# Fitting a minibinder to an RTX toxin-activating lysine-acyltransferase

The binder covers a largely helical surface of an RTX toxin-activating lysine-acyltransferase from Sphingomonadales, where a strip of nonpolar side chains lies among charged and polar groups. The 75-residue minibinder meets it with its second and third helices. All structures and outcomes here are computed predictions, and none has been measured.

Target sequence: MTTQNIGTQTFGAAQPAKTVSQVLGEITWLLSQSATHKNLFISDLEWFVMPAILLEQFRLFPGPNGQPAGLVLWASISEETEQRLREHKVRLSPHEWKGGSNLWLIEMVSPFGGQEEMLVDLAESVFHGKPFKYQIAGPNGVDVVTYNSALN

Starting binder sequence: REERREEQALFLRFIKSSSLPASTLFLLVILFFAYQYDEFRRENGGVSEEDLDEFIDAFSKFYDYIYNNKAERER

This is the structural model for those sequences.
């Protein structure tokens, strides 16, 4: 077993937090790598990501080389907003992202895979084992899935 | 600070009087709020829950105005 010189290689954890501009750049790059997202207009970022960024209801996942590999956006929504999401793919207004207590994964961007790992991390680190919901494509437009973590 | 609220008020007046396309106005709002958020966090060492609520409330006013009065995509 080889002992390393730990004292000189340890940096404090007080790295500067990423700026909103930096986060926007990373998210935009990641969206450009996704076949389903690459054709979004730049103006769509206002409703698509900005509420989540300003509320800090997002998580970027780094890849092996530190570049972005995944993104999740989540919301805590009202019963009224949830009813609309059960029936249609809808754009949330900024107020709706923190309008209630119903936990939803709004978007997952994972052009390089890793969806399961990202769901587990969201369940454990953000929702702390509480169930959450998300949409999938269905025969009538959308279906809703409830993610139940088996973690205690 | 009151300076950030004053800046928001001036910017909203600009948005209201502008003839720019809605897509351009949305982009300007994105950049404006990215700037304000980053400056606020830098000056105060963080953002509290009440601060987040204030930012989302302010952002929502710009969003609602542009969407209801300028946007060409309403469906």
């Amino acid at each position: 077993m080889t002992t390393q010189n730990i004292g000189t290689q340890t940096f404090g954890a007080a790295q500067p937090a990423k700026t909103v501009s930096q986060v926007l750049g990373e998210i935009t790059w990641l969206l450009s790598q996704s076949a389903t997202h690459k054709n979004l207009f730049i103006s769509d970022l206002e409703w698509f990501v900005m509420p989540a960024i300003l509320l800090e209801q997002f998580r970027l996942f780094p890849g092996p080389n530190g570049q972005p590999a995944g993104l999740v956006l989540w919301a805590s929504i009202s019963e009224e907003t949830e009813q609309r999401l059960r029936e249609h793919k809808v754009r949330l207004s900024p107020h709706e992202w923190k309008g209630g207590s119903n936990l939803w994964l709004i978007e997952m961007v994972s052009p390089f895979g890793g969806q399961e790992e990202m769901l587990v991390d969201l369940a454990e680190s953000v929702f702390h084992g509480k169930p959450f919901k998300y949409q999938i494509a269905g025969p009538n437009g959308v279906d809703v899935v409830t993610y139940n973590s088996a973690l205690n | 600070r009151e300076e950030r609220r004053e800046e928001q008020a001036l910017f909203l007046r600009f948005i209201k009087s502008s003839s720019l396309p809605a897509s351009t106005l949305f982009l300007l709002v994105i950049l404006f709020f990215a700037y304000q958020y980053d400056e606020f966090r830098r000056e105060n060492g963080g953002v509290s829950e009440e601060d987040l609520d204030e930012f989302i409330d302010a952002f929502s006013k710009f969003y609602d105005y542009i969407y209801n009065n300028k946007a060409e995509r309403e469906r």

Each mutant is compared with the parent, the best design so far, which is initially the starting binder. Edits always refer to binder residues.

## Contacts along both helices

I56L+D57T reduces predicted binding. On helix 3, leucine touches the same target residues as isoleucine, P51, L55 and P94, while threonine gives up the aspartate's faint contact with target H95. These small differences do not clearly explain the drop.

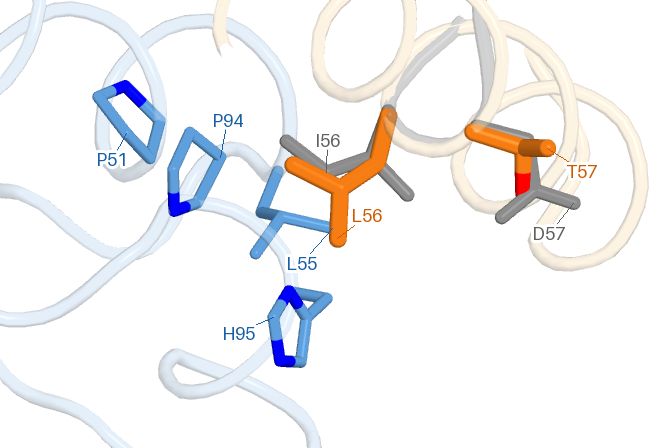
I56L+D57T beside target P51, L55, P94 and H95, with old side chains in gray, new ones in orange and target residues in blue. Each close-up shows one of several predicted models, with close polar atoms joined by dashes; some don't hold up in repeat predictions, and the text doesn't count them.

F26L+F33Y has a large negative predicted effect. In the parent's helix 2, F26 rests against target S43 and E46, and F33 grazes M50 and L54. The mutant cannot be placed reliably, so it is unclear whether the smaller leucine or the added hydroxyl matters more.

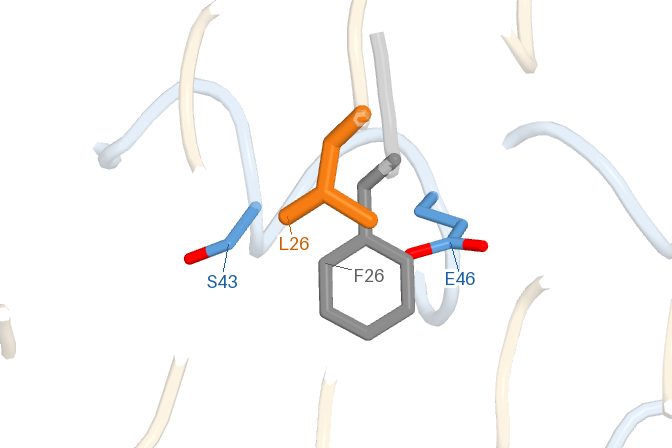
F26L near target S43 and E46.

Predicted affinity decreases sharply with D38E+I56L, another mutant whose placement is uncertain. The parent's D38 lies against target T19 and V20 and hydrogen-bonds to the V20 backbone. Glutamate's extra methylene may suit that close approach poorly, although I56L changes the contact with the target's nonpolar strip at the same time.

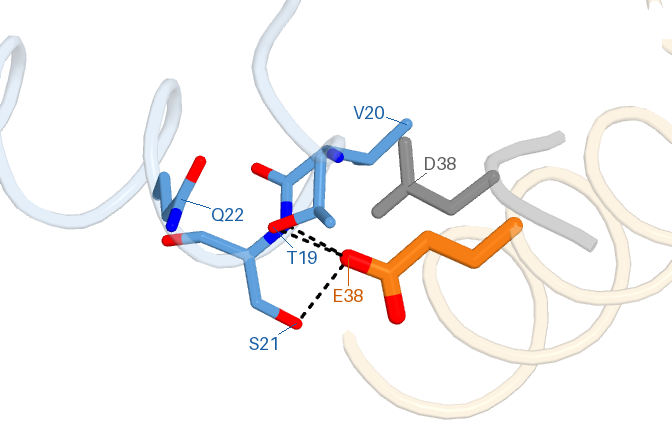
D38E beside target T19, V20, S21 and Q22.

F33Y+Y63S is predicted to weaken binding, and no dependable bound arrangement emerges. Serine removes the ring that lay against target E46 and P94. F33Y has now appeared in both this mutant and an earlier poorly placed one, making it suspect too, but it is never tested alone.

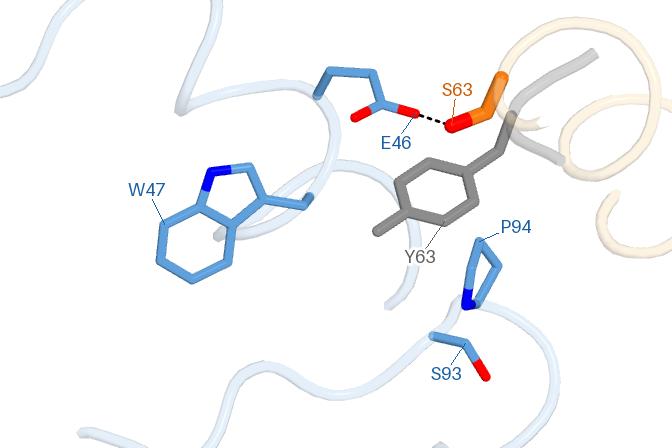
Y63S near target E46, W47, S93 and P94.

## Around target E46

With F59H+Y63F, predicted binding is reduced. Binder F59 had spanned target E46, M50, P51, L54 and P94. Histidine hydrogen-bonds to E46 and still meets M50 but loses the rest, while F63 trades P94 for S43. The binder shifts, gaining some contacts but breaking the hydrogen bond from its Y37 to target E56. A polar bond apparently cannot replace broad nonpolar coverage here.

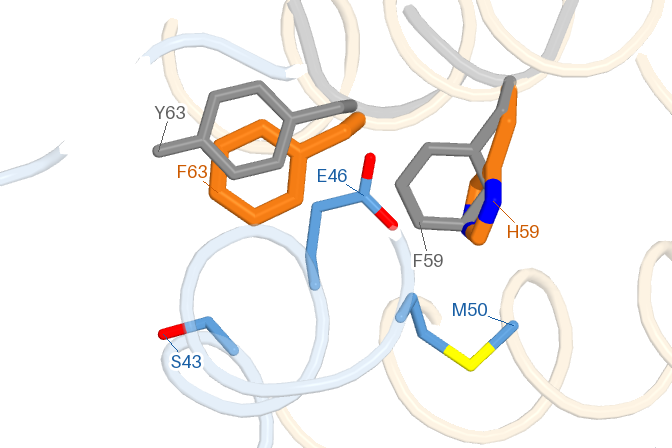
F59H+Y63F near target S43, E46 and M50, with the old binder laid onto the new pose.

F59Y+Y63H greatly improves predicted binding and becomes the parent. Y59 preserves the phenylalanine's contacts and adds hydrogen bonds to both the side chain and the backbone of target E46. H63 also hydrogen-bonds to E46 while staying against P94. The likely advantage is that the glutamate gains polar partners while the nonpolar strip stays covered, though the edits' shares cannot be separated.

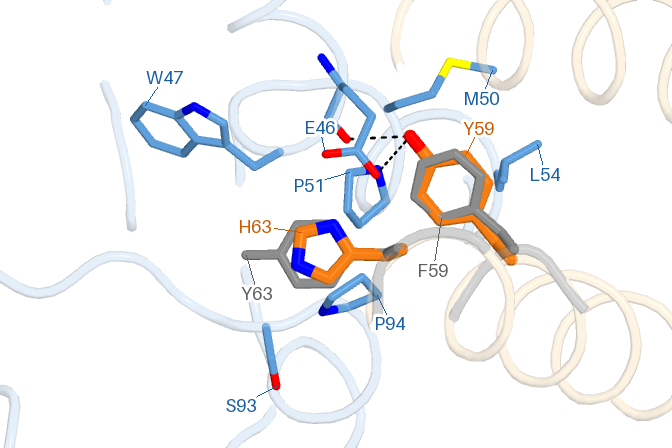
F59Y+Y63H among target E46, W47, M50, P51, L54, S93 and P94.

Predicted affinity increases again with F26R+L27I, and both edits are carried forward. R26 lies against target E46 as phenylalanine did and adds a salt bridge, although it also approaches the like-charged target R91. I27 retains the leucine's contacts with target I42 and S43. The salt bridge is the visible difference, but a subtler fit by isoleucine could also contribute.

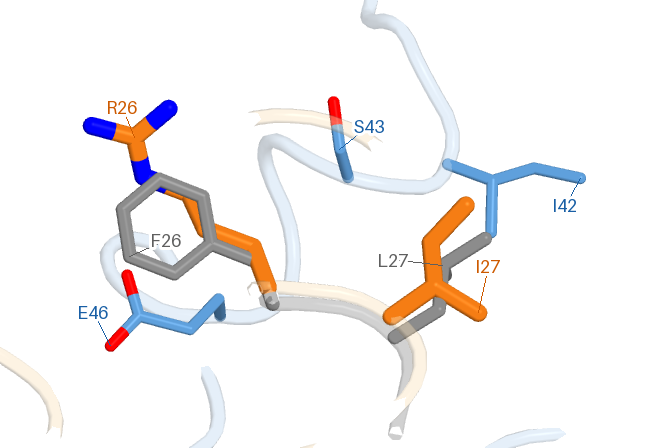
F26R+L27I beside target I42, S43 and E46.

## From target E46 to the K18 loop

R26H+R41A is predicted to weaken binding. Histidine still touches target E46 but forms no salt bridge, and alanine cannot make the arginine's hydrogen bond to the backbone of target K18. Either loss could matter, and new bonds from binder D38 to target S21 evidently do not compensate.

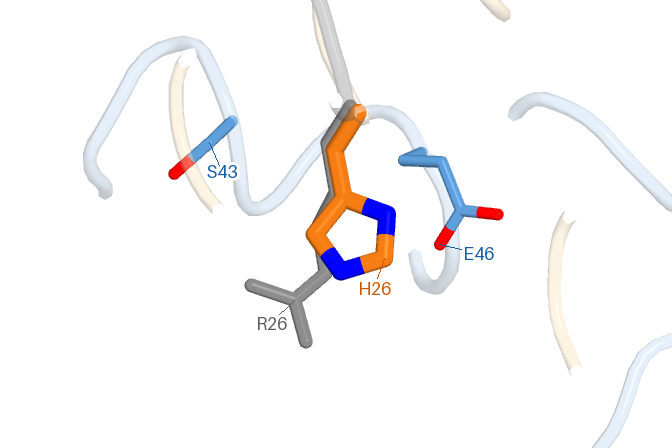
R26H near target S43 and E46.

I30V+Y37F leaves predicted binding essentially unchanged, so the parent stays. Valine keeps target E46 and M50 and exchanges L45 for L24. Phenylalanine loses the tyrosine's hydrogen bond to target E56, but remains against V20 and L54 and picks up F11. Nonpolar contact may be enough to offset that lost bond.

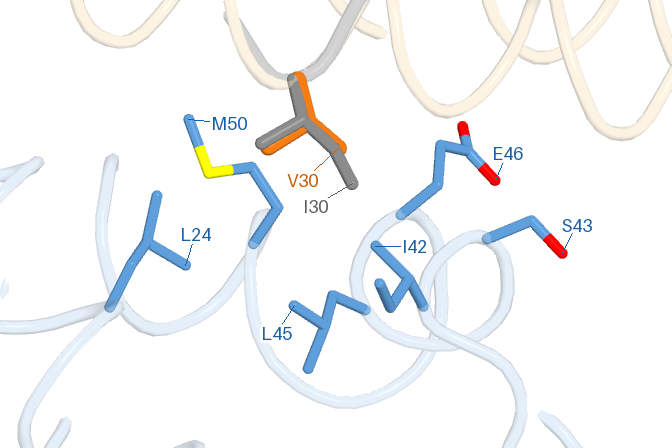
I30V among target L24, I42, S43, L45, E46 and M50.

## The nonpolar strip and its edges

For I56V+H63V, the predicted effect is negative. V56 touches target L54 in place of P51, and V63 loses both P94 and the hydrogen bond to E46. Binder Y59 also loses its bond to the E46 side chain, suggesting that the edits disturb the arrangement around this glutamate.

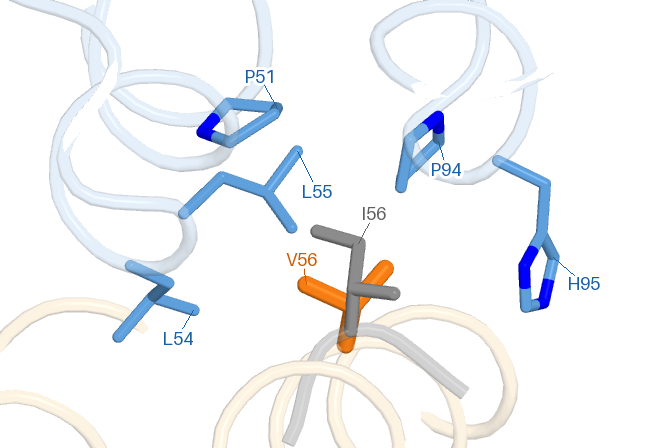
I56V beside target P51, L54, L55, P94 and H95.

A34V+Y37R improves predicted binding, making this mutant the parent. Alanine touched only target V20, whereas valine also reaches S21 and M50. R37 keeps contact with V20 and L54, forms a salt bridge with E56 and hydrogen-bonds to the L54 backbone. Binder D38 gains bonds to target S21 as well. Arginine plausibly suits this edge because its stalk can cover nonpolar surface while its tip meets the acid.

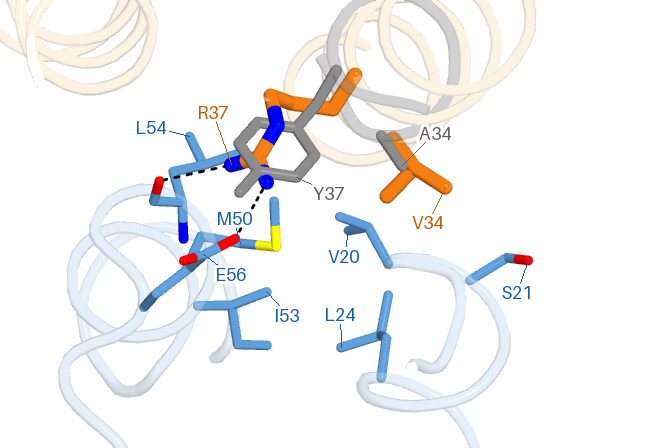
A34V+Y37R among target V20, S21, L24, M50, I53, L54 and E56.

Predicted affinity decreases with R37Y+D38E. The restored tyrosine hydrogen-bonds to target E56, but the salt bridge and the bond to the L54 backbone are gone. E38 holds on to the V20 backbone and loses the bonds to S21. As with the earlier D38E mutant, the longer acid may fit less well, though the reversion could also account for the drop.

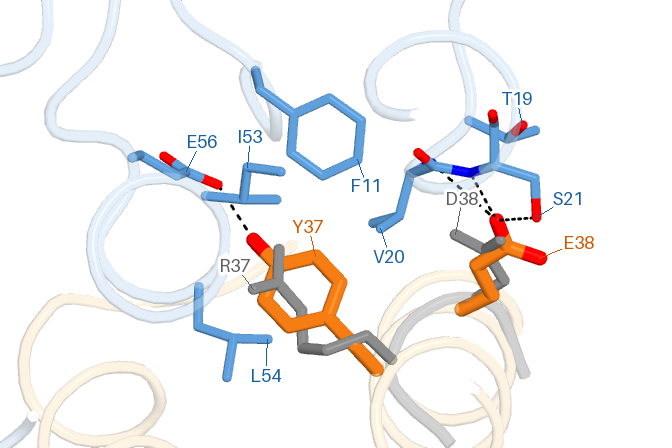
R37Y+D38E near target T19, V20, S21, L54 and E56.

## Across the interface

Predicted binding is about the same with R26F+Y67H, which is not adopted. Phenylalanine stays against target E46, giving up the salt bridge but also removing the positive charge near target R91. H67 loses the tyrosine's slight contact with R91. The salt bridge therefore looks dispensable, perhaps because nearby repulsion offsets it, and it should not get sole credit for the earlier gain.

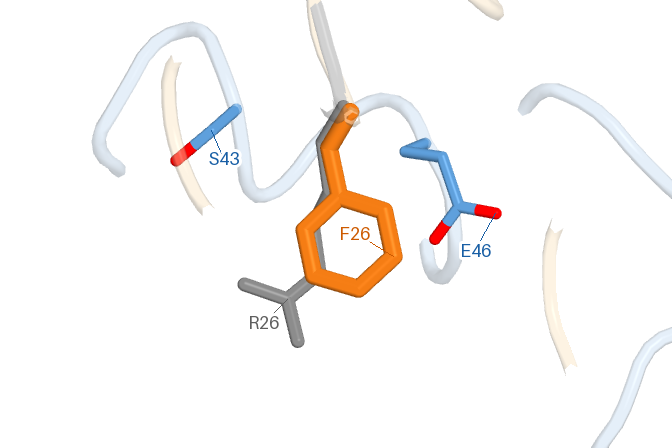
R26F beside target S43 and E46.

I56L+R73L has no clear predicted effect, and the parent is retained. Leucine again matches isoleucine's contacts with target P51, L55 and P94, and binder S60 gains a hydrogen bond to target H95. Position 73, in a binder loop, makes no lasting contact in either form. This tolerance hints that D57T and D38E drove the earlier losses involving I56L, although the parent was different then.

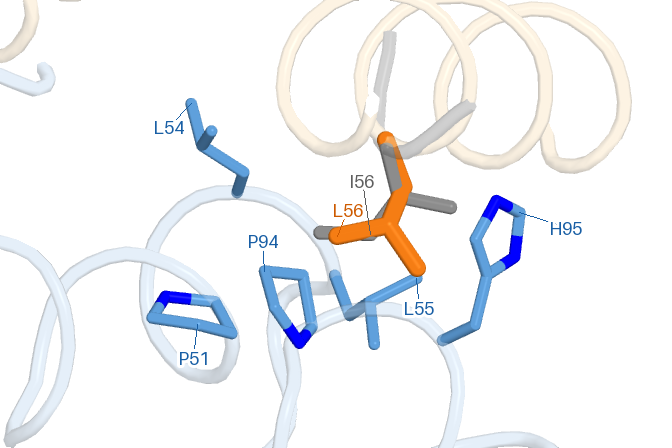
I56L beside target P51, L54, L55, P94 and H95.

D38L+L52Y is predicted to weaken binding severely, leaving the binder's position uncertain. Leucine's side chain cannot supply the hydrogen bonds that D38 makes to target V20 and S21, and tyrosine adds bulk where L52 meets target E56. Lost bonds and crowding are both plausible causes.

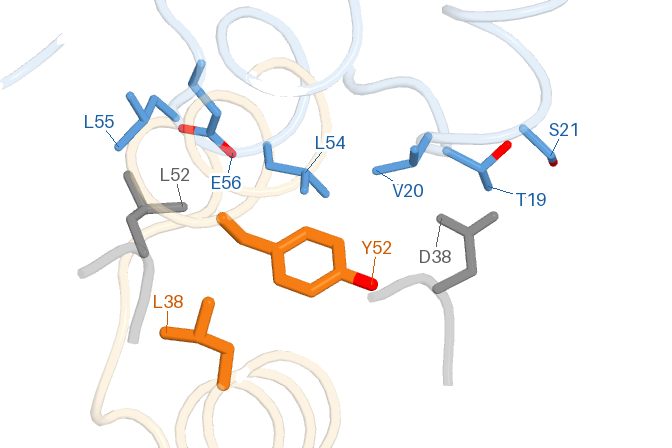
D38L+L52Y near target T19, V20, S21, L54, L55 and E56, with the mutant laid onto the earlier design's pose.

Y59I+S60G reduces predicted binding. Isoleucine retains target L54 and P94 but loses M50, P51 and all of the tyrosine's interactions with E46, and new contacts from helix 2 do not make up the difference. Glycine, like serine, only brushes target P94 and H95, though it may also destabilize the binder's helix.

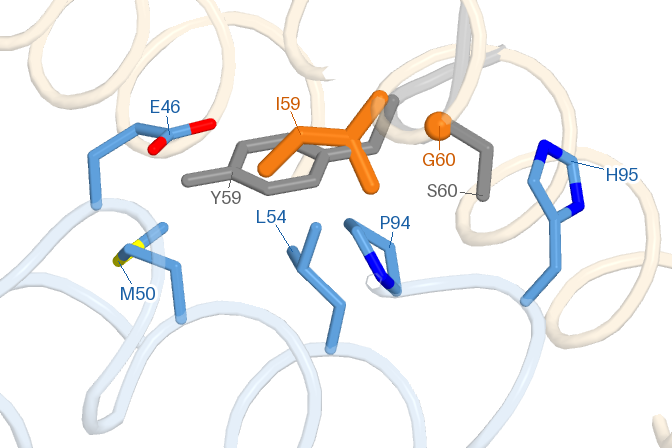
Y59I+S60G near target E46, M50, L54, P94 and H95, with the old binder laid onto the new pose.

## The interface as a whole

The best design carries F26R+L27I+A34V+Y37R+F59Y+Y63H. Its interface is modelled with confidence, and its predicted binding is greatly improved over the start.

Final binder sequence: REERREEQALFLRFIKSSSLPASTLRILVILFFVYQRDEFRRENGGVSEEDLDEFIDAYSKFHDYIYNNKAERER

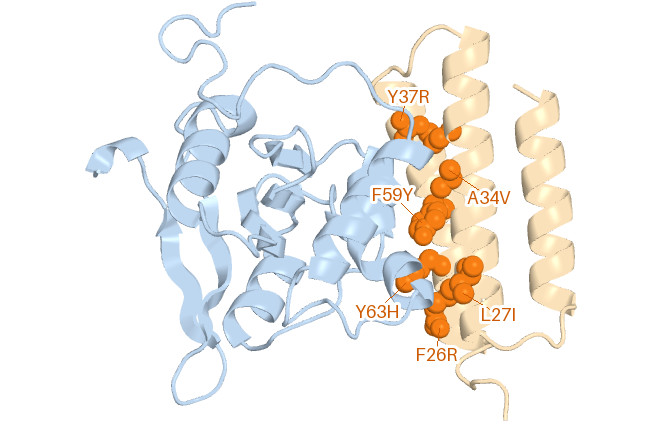
The final complex, with the target in pale blue, the binder in pale orange and side chains that differ from the start as orange spheres.

The predictions favor a binder that covers the target's M50, P51, L54, L55 and P94 while giving E46 hydrogen-bond partners. Tyrosine at binder position 59 does both, supported by histidine at 63. Aliphatic side chains fill in around them: isoleucine at 27, isoleucine or valine at 30, valine at 34, and isoleucine or leucine at 56. Position 26 accepts arginine or phenylalanine against target E46.

At the edges, the predictions favor arginine at binder position 37 facing target E56, and the short aspartate at 38 bonding to V20 and S21. Binder R41 reaches the K18 backbone, while binder E49 and D53 pair with target K98, though these two acids are untested.

The edits to avoid are those that shrink position 59, replace 63 with a small side chain, or lengthen or remove the acid at 38. Tyrosine at 33 also merits caution. Because every mutant carries paired edits, these preferences for individual positions remain inferences.